Researcher: The target is an N-acetyltransferase: MISRLNKNEVDEIMRIWLDASMAAHDFIDKQYWIDKYEVVKNEYIPNSETFVYKDKNEIKGFISIINENFIGALFVDNKNQCEGIGSRLIDFVINKYNELSLTVYKDNLNAVDFYKKHNFKIISEDLDEDTNKVEFMMMRQRS

The starting antibody Fv, numbered sequentially along each chain, is: VH: QVQLQESGPGLVKPSQTLSLTCSFSGFSLTIPFSAVGWIRQPSGKGLEWLAYIDWEDDKNYNPSLKSRLTISKDTSKNQVSLKITSVTAADTAVYFCARPKRKAFAYWGQGTLVTVSS VL: DIQMTQSTSSLSASVGDRVTITCRASQRVFLLLAWYQQKPGKAVKLLIYYRSRLQSGVPSRFSGSGSGTDYTLTISSLQQEDFATYFCQQSRDDTYTFGQGTKLEIK

In silico complex, binder last:
């Protein structure tokens, strides 16, 4: 079941965000994600349109969209990996928006492969100065 | 911290070759995806991209000027050079070098004026 | 190959006004659009990259938007220091072209 985020659900998606970010980015110091927690919670999430995937009232993943065209976050709870939740979330927003873009670290091979599978193409590649890791800008548009 | 500075001849006669040098600091062309480009601006007019050269020695030129342009680098000196052959009065402009990031020119030099005059 | 047109060459506004500067591309450039500020006798300054991303050190009163072939730079509350010429730039297909500029004059 995919629905809009309720304000009482913010702390749960922030737990998912932190845990999944650290697990997916073992090439980046965990402290980077911990330092970003408050900015994500208090600035990014309130300025985003966030959809949650729930099963039996448990949030299993979420996707956040900024400005109707940018995927700011797509995360699945580590406990619920390999259940197709990520694909259900991305398909929901692909059907909702004509143009979508995102950034993803080159070394996050699983995420890069996931977005390529959903017809995102790499349009730019550069060094992220905050982490010193190479980052892709990827984009998909409805034809 | 990133700084770029152009140097050039100031005055060039028609039909000669214009040579420009960009000296930069705060980064090196050994850094992956680093590059330096050239942009010019005729007096009272807009900006025109000329060329760039990247860390792998890949070169890209403005198609309308490509036959007259040569870009090169000296990585050990942190310098990039541009030559423009067979200059005319239309090549009179302020010439900038700049470092691109994320498909935009994030850092610019102050520019150097080159006048082509007979 | 992709032409960028800024149809307004000059624009006047007062401090505190919301100002919008427009740029049209001959083809879609998607996210590959940037905005620059140039003041007389000063180096060119990047304001916006990837169509809507604010460059580090640029005041939050600047914002970028656009879709299709139409792109905008907005200054939400004009300040005295914003007197300048503003250029858009596309970077699709490893080529770079600029609009001809819009001069913003402050009363």
């Amino acid at each position: 079941m995919i629905s809009r985020l309720n304000k009482n659900e913010v702390d749960e998606i922030m737990r998912i965000w932190l845990d999944a970010s650290m697990a997916a980015h073992d090439f980046i110091d965990k402290q980077y994600w911990i330092d970003k927690y408050e900015v994500v919670k208090n600035e990014y999430i309130p300025n985003s349109e966030t959809f949650v995937y729930k099963d039996k009232n448990e949030i299993k993943g979420f996707i956040s969209i900024i400005n109707e065209n940018f995927i700011g976050a797509l995360f699945v709870d580590n406990k619920n990996q390999c259940e197709g939740i990520g694909s259900r979330l991305i398909d929901f927003v692909i059907n909702k928006y004509n143009e979508l873009s995102l950034t993803v670290y080159k070394d996050n091979l699983n995420a890069v492969d996931f977005y390529k599978k959903h017809n995102f193409k790499i349009i730019s590649e550069d060094l992220d100065e905050d982490t010193n890791k190479v980052e892709f800008m990827m984009m998909r548009q409805r034809s | 911290q990133v700084q770029l500075q152009e140097s050039g001849p100031g005055l060039v006669k028609p039909s000669q070759t214009l040579s420009l040098t960009c000296s930069f600091s705060g980064f090196s062309l050994t850094i992956p995806f680093s590059a330096v480009g050239w942009i010019r601006q005729p007096s009272g007019k807009g900006l025109e991209w000329l060329a760039y050269i990247d860390w792998e020695d890949d070169k890209n030129y403005n198609p309308s000027l490509k036959s007259r342009l040569t870009i090169s680098k000296d990585t050990s000196k942190n310098q990039v050079s541009l030559k423009i052959t067979s200059v005319t009065a239309a090549d009179t402009a302020v010439y900038f070098c700049a470092r691109p990031k994320r498909k935009a020119f994030a850092y610019w030099g102050q520019g150097t004026l080159v006048t082509v005059s007979s | 190959d992709i032409q960028m047109t800024q149809s307004t060459s000059s624009l006047s506004a007062s401090v505190g006004d919301r100002v919008t500067i427009t740029c049209r591309a001959s083809q879609r450039v998607f996210l590959l659009l940037a905005w620059y500020q140039q003041k007389p006798g000063k180096a060119v300054k990047l304001l916006i990259y990837y169509r809507s991303r604010l460059q580090s050190g640029v005041p939050s009163r600047f914002s970028g938007s656009g879709s299709g072939t139409d792109y905008t730079l907005t200054i939400s509350s004009l300040q005295q220091e914003d007197f300048a010429t503003y250029f858009c730039q596309q970077s699709r297909d490893d080529t770079y072209t600029f609009g001809q500029g819009t001069k913003l004059e402050i009363k």

Modeller: The structures and binding effects here are model predictions, so experiments might show something different.

Researcher: Would heavy Lys103 to Ile, with light Arg51 to Met, hurt how this binder sticks to the target?

Modeller: Yes, it's predicted to hurt. Heavy Ile103 keeps the lysine's contact with target Ser124 and adds Ile123, but light Met51 trades a salt bridge to target Glu99 for contact with Asn67. The binder also shifts, and heavy Lys101 loses its hydrogen bond to the target's Leu127 backbone. Either substitution could be responsible.

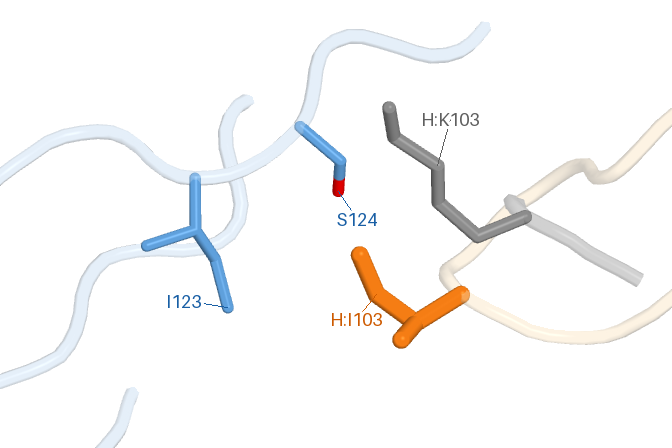
Heavy Lys103 to Ile beside target Ile123 and Ser124, with the old side chain gray, the new one orange and target residues blue. These views use one predicted model apiece and draw its polar contacts as dashes; only those that persist from model to model count as bonds in the text.

Researcher: Is the light Leu31 to Arg variant going to bind the target worse?

Modeller: Yes, far worse in the prediction. The leucine rests against target Ser101, Ile123 and Met137, a largely nonpolar patch. With arginine, the binder has no reliable placement, plausibly because a charge is costly to bury there.

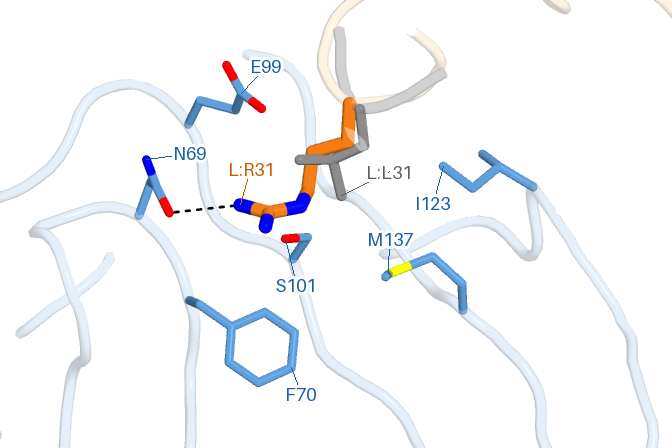
Light Leu31 to Arg, with target Ser101, Ile123 and Met137.

Researcher: With heavy Arg102 to His and heavy Lys103 to Ser, would one anticipate weaker binding than the current lead's?

Modeller: Yes, weaker binding is anticipated. Heavy His102 still lies against target Asp126 and keeps the backbone hydrogen bond to it. The short heavy Ser103 only grazes target Ser124, which also loses its packing with light Tyr50. Looser packing there may be the cost, though the substitutions aren't separated.

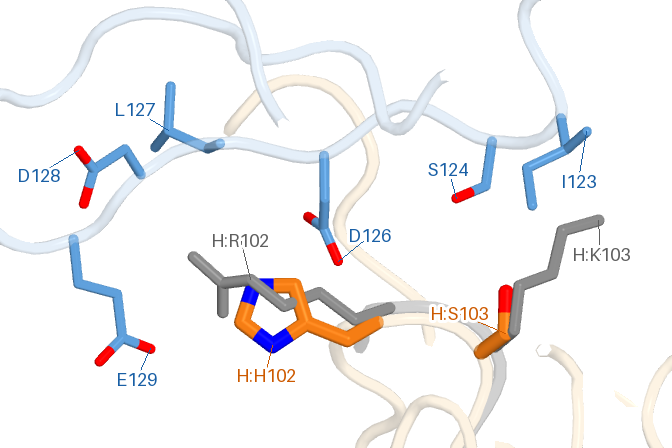
Heavy Arg102 to His and Lys103 to Ser, near target Ser124 and Asp126.

Researcher: Would light Phe30 to Gly be a gain or a loss for binding?

Modeller: Neither one, as predicted. The ring lies against target Met139 and Gln141, while glycine makes no lasting contact, so that packing seems to contribute little. The starting design remains the current lead.

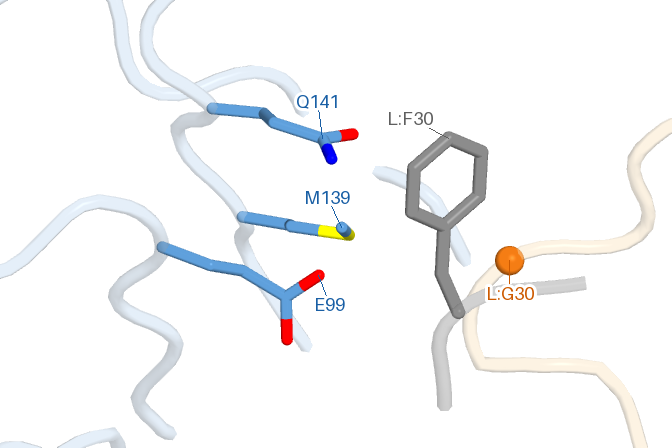
Light Phe30 to Gly, with target Glu99, Met139 and Gln141.

Researcher: Does light Leu32 to Val, with light Arg51 to Asp, improve complementarity at the interface?

Modeller: No, predicted binding worsens sharply. Light Leu32 only brushes target Ile123, whereas light Arg51 pairs with target Glu99. Aspartate might repel that glutamate, but the variant has no dependable bound structure to confirm it.

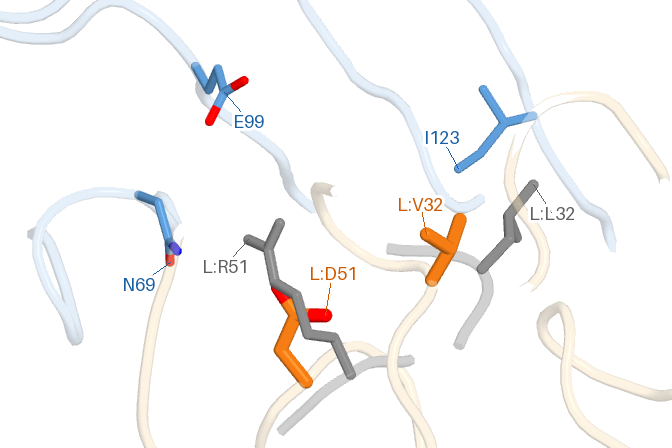
Light Leu32 to Val and Arg51 to Asp, with target Asn69, Glu99 and Ile123.

Researcher: Would heavy Arg102 to Ala hurt binding?

Modeller: Yes, it's predicted to hurt badly. Arginine lies against target Asp126 and hydrogen bonds to it through the backbone. Alanine could in principle keep that bond, yet the binder finds no convincing position, suggesting that a larger side chain helps seat this CDR-H3 loop.

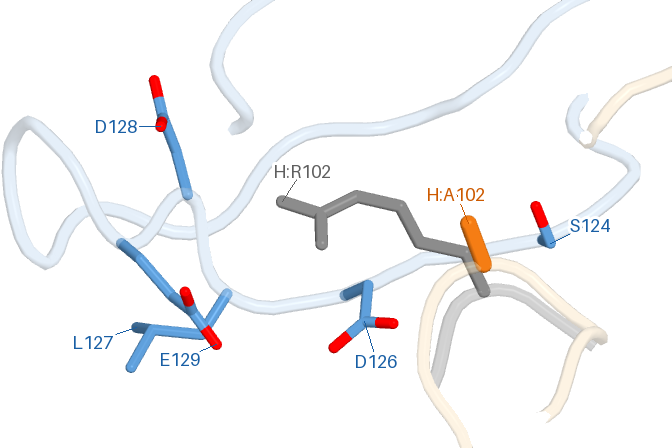
Heavy Arg102 to Ala, near target Asp126, Asp128 and Glu129.

Researcher: Is the variant with light Phe30 to Trp and light Leu31 to Val going to bind worse?

Modeller: No, it's predicted to bind better, and it becomes the current lead. In CDR-L1, Trp30 keeps contact with target Met139 but lets go of Gln141, while light Val31 keeps target Ile123 and Met137 but releases Ser101. A larger ring beside a smaller neighbour may fit this nonpolar patch better, although the contacts don't explain the gain or assign the credit.

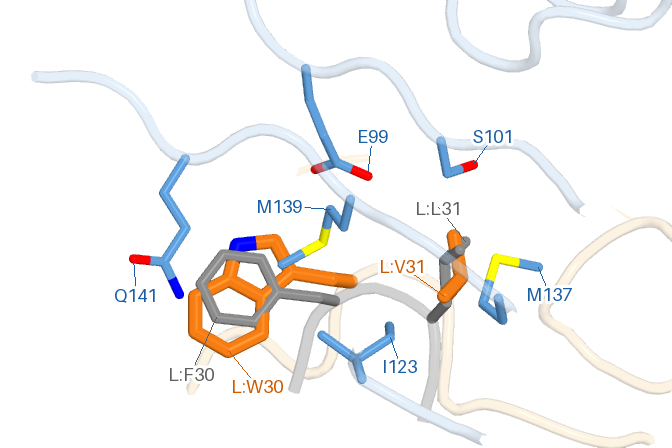
Light Phe30 to Trp and Leu31 to Val, with target Ile123, Met137 and Met139.

Researcher: Would one anticipate light Trp30 to Gly, plus light Arg51 to Ala, to weaken binding against the current lead?

Modeller: Yes, weaker binding is anticipated. Glycine gives up the ring's contact with target Met139, and alanine cannot bridge to target Glu99. Elsewhere, heavy Lys101 leaves target Asp126 and the Leu127 backbone for Glu129. Since glycine is tolerated in place of light Phe30, the arginine is a reasonable suspect, but losing tryptophan may cost more than losing phenylalanine.

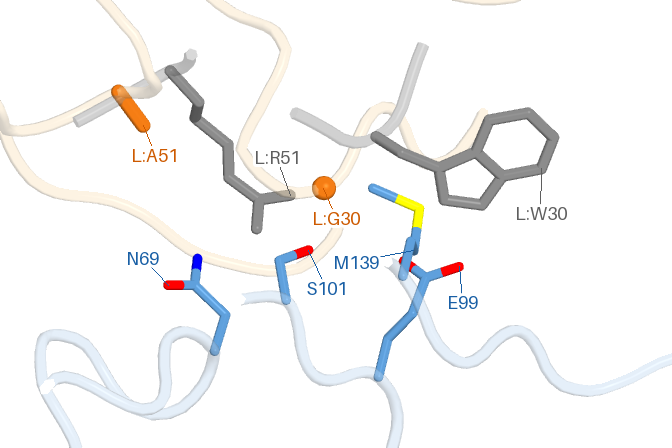
Light Trp30 to Gly and Arg51 to Ala, with target Asn69, Glu99 and Met139.

Researcher: Would heavy Phe33 to Asn be a gain or a loss?

Modeller: A predicted gain, and it joins the current lead. This CDR-H1 residue gives up target Val134 but stays against Glu125 and Asp126, and now hydrogen bonds to Glu125. Heavy Lys101 and Arg102 both gain salt bridges to target Glu129, and the arginine bonds to the target's Leu127 backbone, while heavy Arg99 loses its bridge to Glu129. A small amide probably suits this acidic strand and may let its neighbours settle differently.

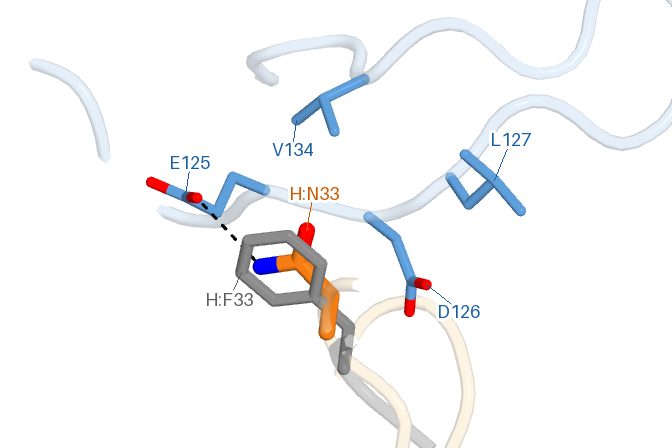
Heavy Phe33 to Asn, with target Glu125, Asp126 and Val134.

Researcher: Does heavy Arg102 to Lys, with light Val31 to Trp, improve complementarity?

Modeller: No, predicted binding is about unchanged, so neither is kept. Light Val31 only skims the target in the current lead, whereas tryptophan spreads from target Asn69 to Met139 and hydrogen bonds to Ser101. Heavy Lys102 holds target Asp126 but lacks the arginine's links to Leu127 and Glu129. A gain and a loss may cancel, or both substitutions may matter little.

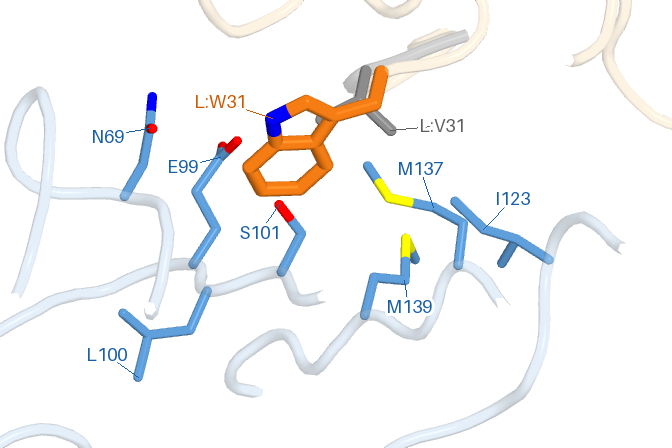
Light Val31 to Trp, among target Asn69, Glu99, Ser101, Met137 and Met139.

Researcher: Would light Arg51 to Thr hurt how the binder sticks?

Modeller: Yes, it's predicted to hurt. The CDR-L2 salt bridge to target Glu99 disappears, and threonine hardly reaches target Asn67. Light Arg28 picks up the glutamate, apparently without making up the loss, and light Tyr50 stops packing against target Ser124. This round isolates the arginine and suggests that its reach or charge matters in the current lead.

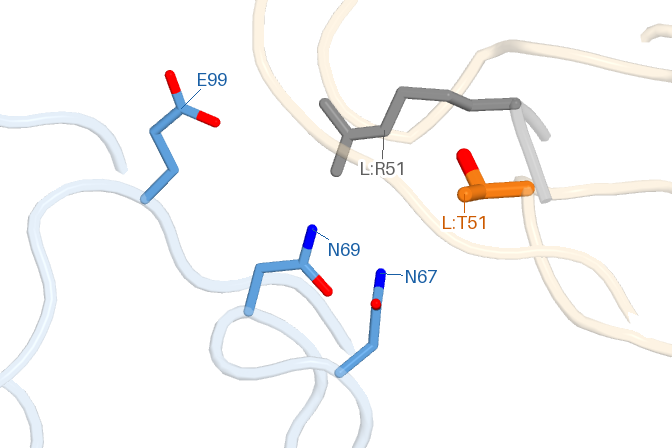
Light Arg51 to Thr, with target Asn67, Asn69 and Glu99.

Researcher: Is the variant combining light Val31 to Ala with light Arg51 to Thr going to bind worse?

Modeller: No, about equally by prediction, and the current lead stands. The arginine's salt bridge is lost again, but light Ala31 now meets target Met139, while light Ser67 and the Gly68 backbone engage target Glu99. The smaller alanine may allow a fit that compensates for the missing arginine.

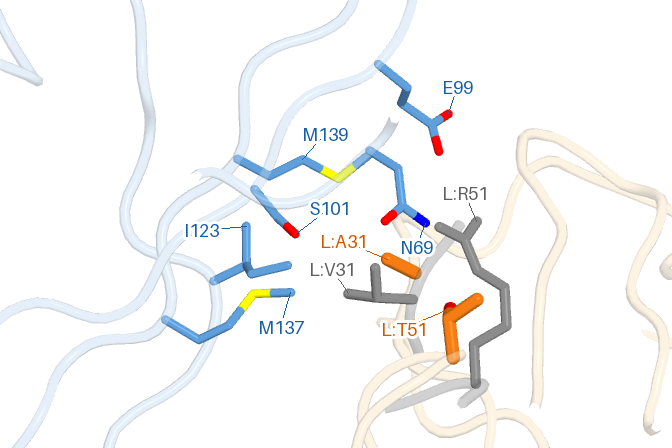
Light Val31 to Ala and Arg51 to Thr, with target Asn69, Glu99 and Met139.

Researcher: With heavy Asn33 to His and heavy Lys103 to Trp, would one anticipate weaker binding?

Modeller: Yes, much weaker binding is anticipated. In the current lead, the asparagine bonds to target Glu125 and the lysine lies along target Ser124. The variant can't be placed with confidence, so its contacts are unknown. Tryptophan may crowd the strand, but histidine could contribute too.

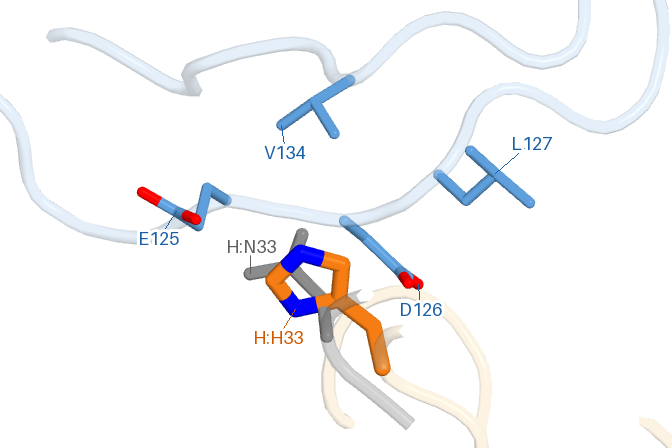
Heavy Asn33 to His, near target Glu125 and Asp126.

Researcher: Would heavy Lys103 to Gln, with light Arg51 to Tyr, be a gain or a loss?

Modeller: A large predicted loss. Glutamine still touches target Ser124, though light Tyr50 loses its packing there. Light Tyr51 replaces the salt bridge to target Glu99 with a hydrogen bond to Asn69. These modest changes don't account for the size of the drop; removing positive charge from both chains, facing an acidic surface, might.

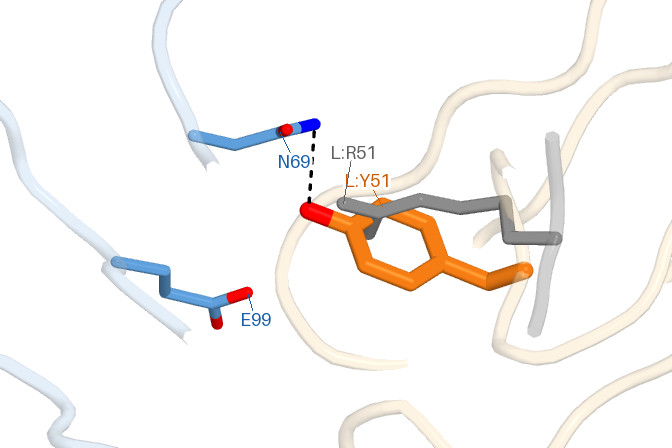
Light Arg51 to Tyr, with target Asn69 and Glu99.

Researcher: Does heavy Lys103 to Thr, with light Arg53 to Ile, improve complementarity?

Modeller: No, modelled binding worsens. Threonine scarcely reaches target Ser124, isoleucine loses the arginine's contact with target Phe70, and heavy Arg102 drops its bond to the target's Leu127 backbone. Both replacements are shorter, branched and uncharged, so lost reach or charge could explain it.

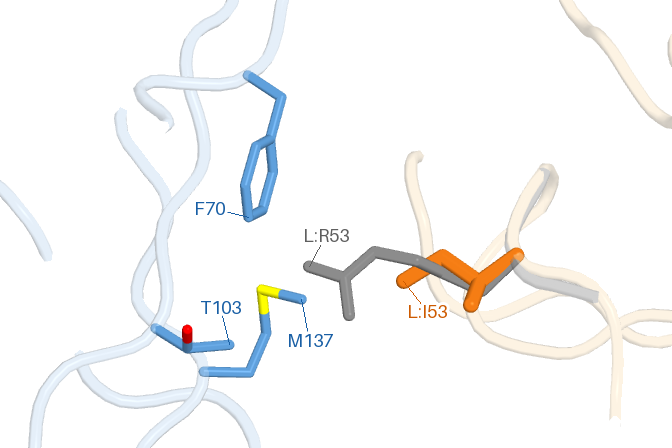
Light Arg53 to Ile, with target Phe70, Thr103 and Met137.

Researcher: Would light Val31 to Ala alone hurt binding?

Modeller: No, the prediction shows no real effect, and valine stays. Alanine exchanges valine's glancing contacts for packing against target Met139. Light Arg51 gains contacts with target Asn69 and Ser101, while heavy Asn33 and Arg102 lose some on the acidic strand. So a substitution that looks neutral alone can still cushion another, as with light Arg51 to Thr.

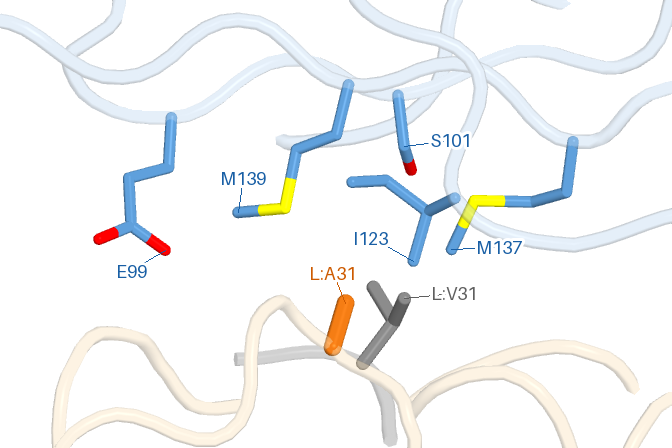
Light Val31 to Ala, with target Ser101, Ile123 and Met139.

Researcher: Is the variant with heavy Asn33 to Phe and heavy Pro100 to Ile going to bind worse?

Modeller: No, it's predicted to bind better, and both are kept. Phenylalanine regains target Val134 and gives up the hydrogen bond to Glu125. Heavy Arg99 takes over target Glu129 from heavy Lys101 and Arg102, light Arg28 pairs with target Glu99, and light Val31 settles against target Ile123.

This variant differs from the earlier lead carrying heavy Phe33 and light Trp30 only by heavy Ile100, which points to that substitution as the source of the gain. Yet proline only brushes target Asp126 and isoleucine makes no stable contact, so the effect is probably indirect, perhaps through freeing the CDR-H3 backbone.

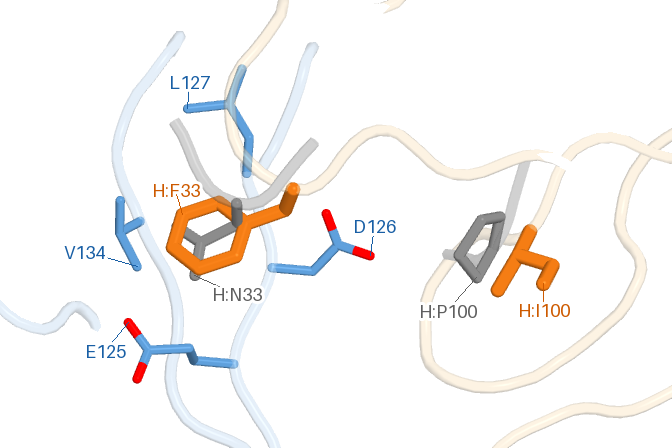
Heavy Asn33 to Phe and Pro100 to Ile, with target Glu125, Asp126 and Val134.

Researcher: Which design is best overall?

Modeller: The one carrying heavy Pro100 to Ile, light Phe30 to Trp and light Leu31 to Val. It is predicted to bind far better than the start, with a confidently modelled interface: VH: QVQLQESGPGLVKPSQTLSLTCSFSGFSLTIPFSAVGWIRQPSGKGLEWLAYIDWEDDKNYNPSLKSRLTISKDTSKNQVSLKITSVTAADTAVYFCARIKRKAFAYWGQGTLVTVSS VL: DIQMTQSTSSLSASVGDRVTITCRASQRVWVLLAWYQQKPGKAVKLLIYYRSRLQSGVPSRFSGSGSGTDYTLTISSLQQEDFATYFCQQSRDDTYTFGQGTKLEIK

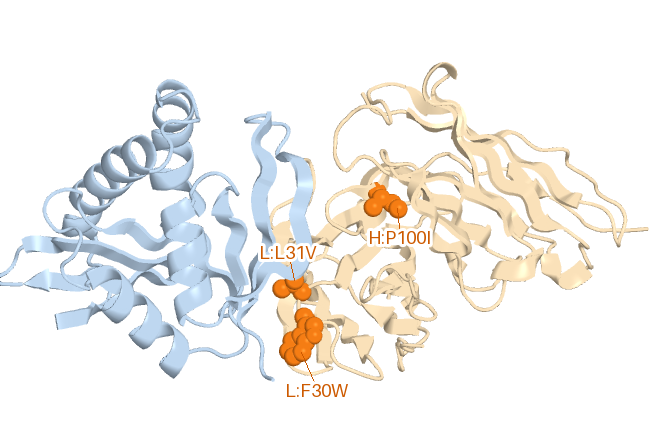
The whole final complex, with the target pale blue, the binder pale orange and side chains that differ from the start as orange spheres.

Researcher: What does this target want from a binder?

Modeller: The predictions favor long, positive side chains along the target's Ser124 to Glu129 strand. Heavy Arg99 pairs with target Glu129, heavy Lys101 with Asp126 and heavy Arg102 with nearby Glu135, while heavy Lys103 lies against Ser124. Heavy position 33 can offer either an amide to target Glu125 or a ring to Val134, and with the ring, isoleucine is favored over proline at heavy position 100.

On the light chain, they favor Trp30 with Val31 over the target's Ile123, Met137 and Met139, though light position 31 appears to accept uncharged side chains of quite different sizes. Light Tyr50 bonds to target Ser124, light Arg53 rests on target Phe70, and light Arg28 pairs with target Glu99. Light Arg51 ends up hydrogen bonding to target Ser101 and the backbones of Asn69 and Glu99.

The predictions disfavor arginine at light position 31, alanine at heavy position 102, and replacing light Arg51, which is tolerated only alongside light Ala31. Every variant replacing heavy Lys103 also fares worse, though always with a second substitution, so keeping that lysine is the cautious choice.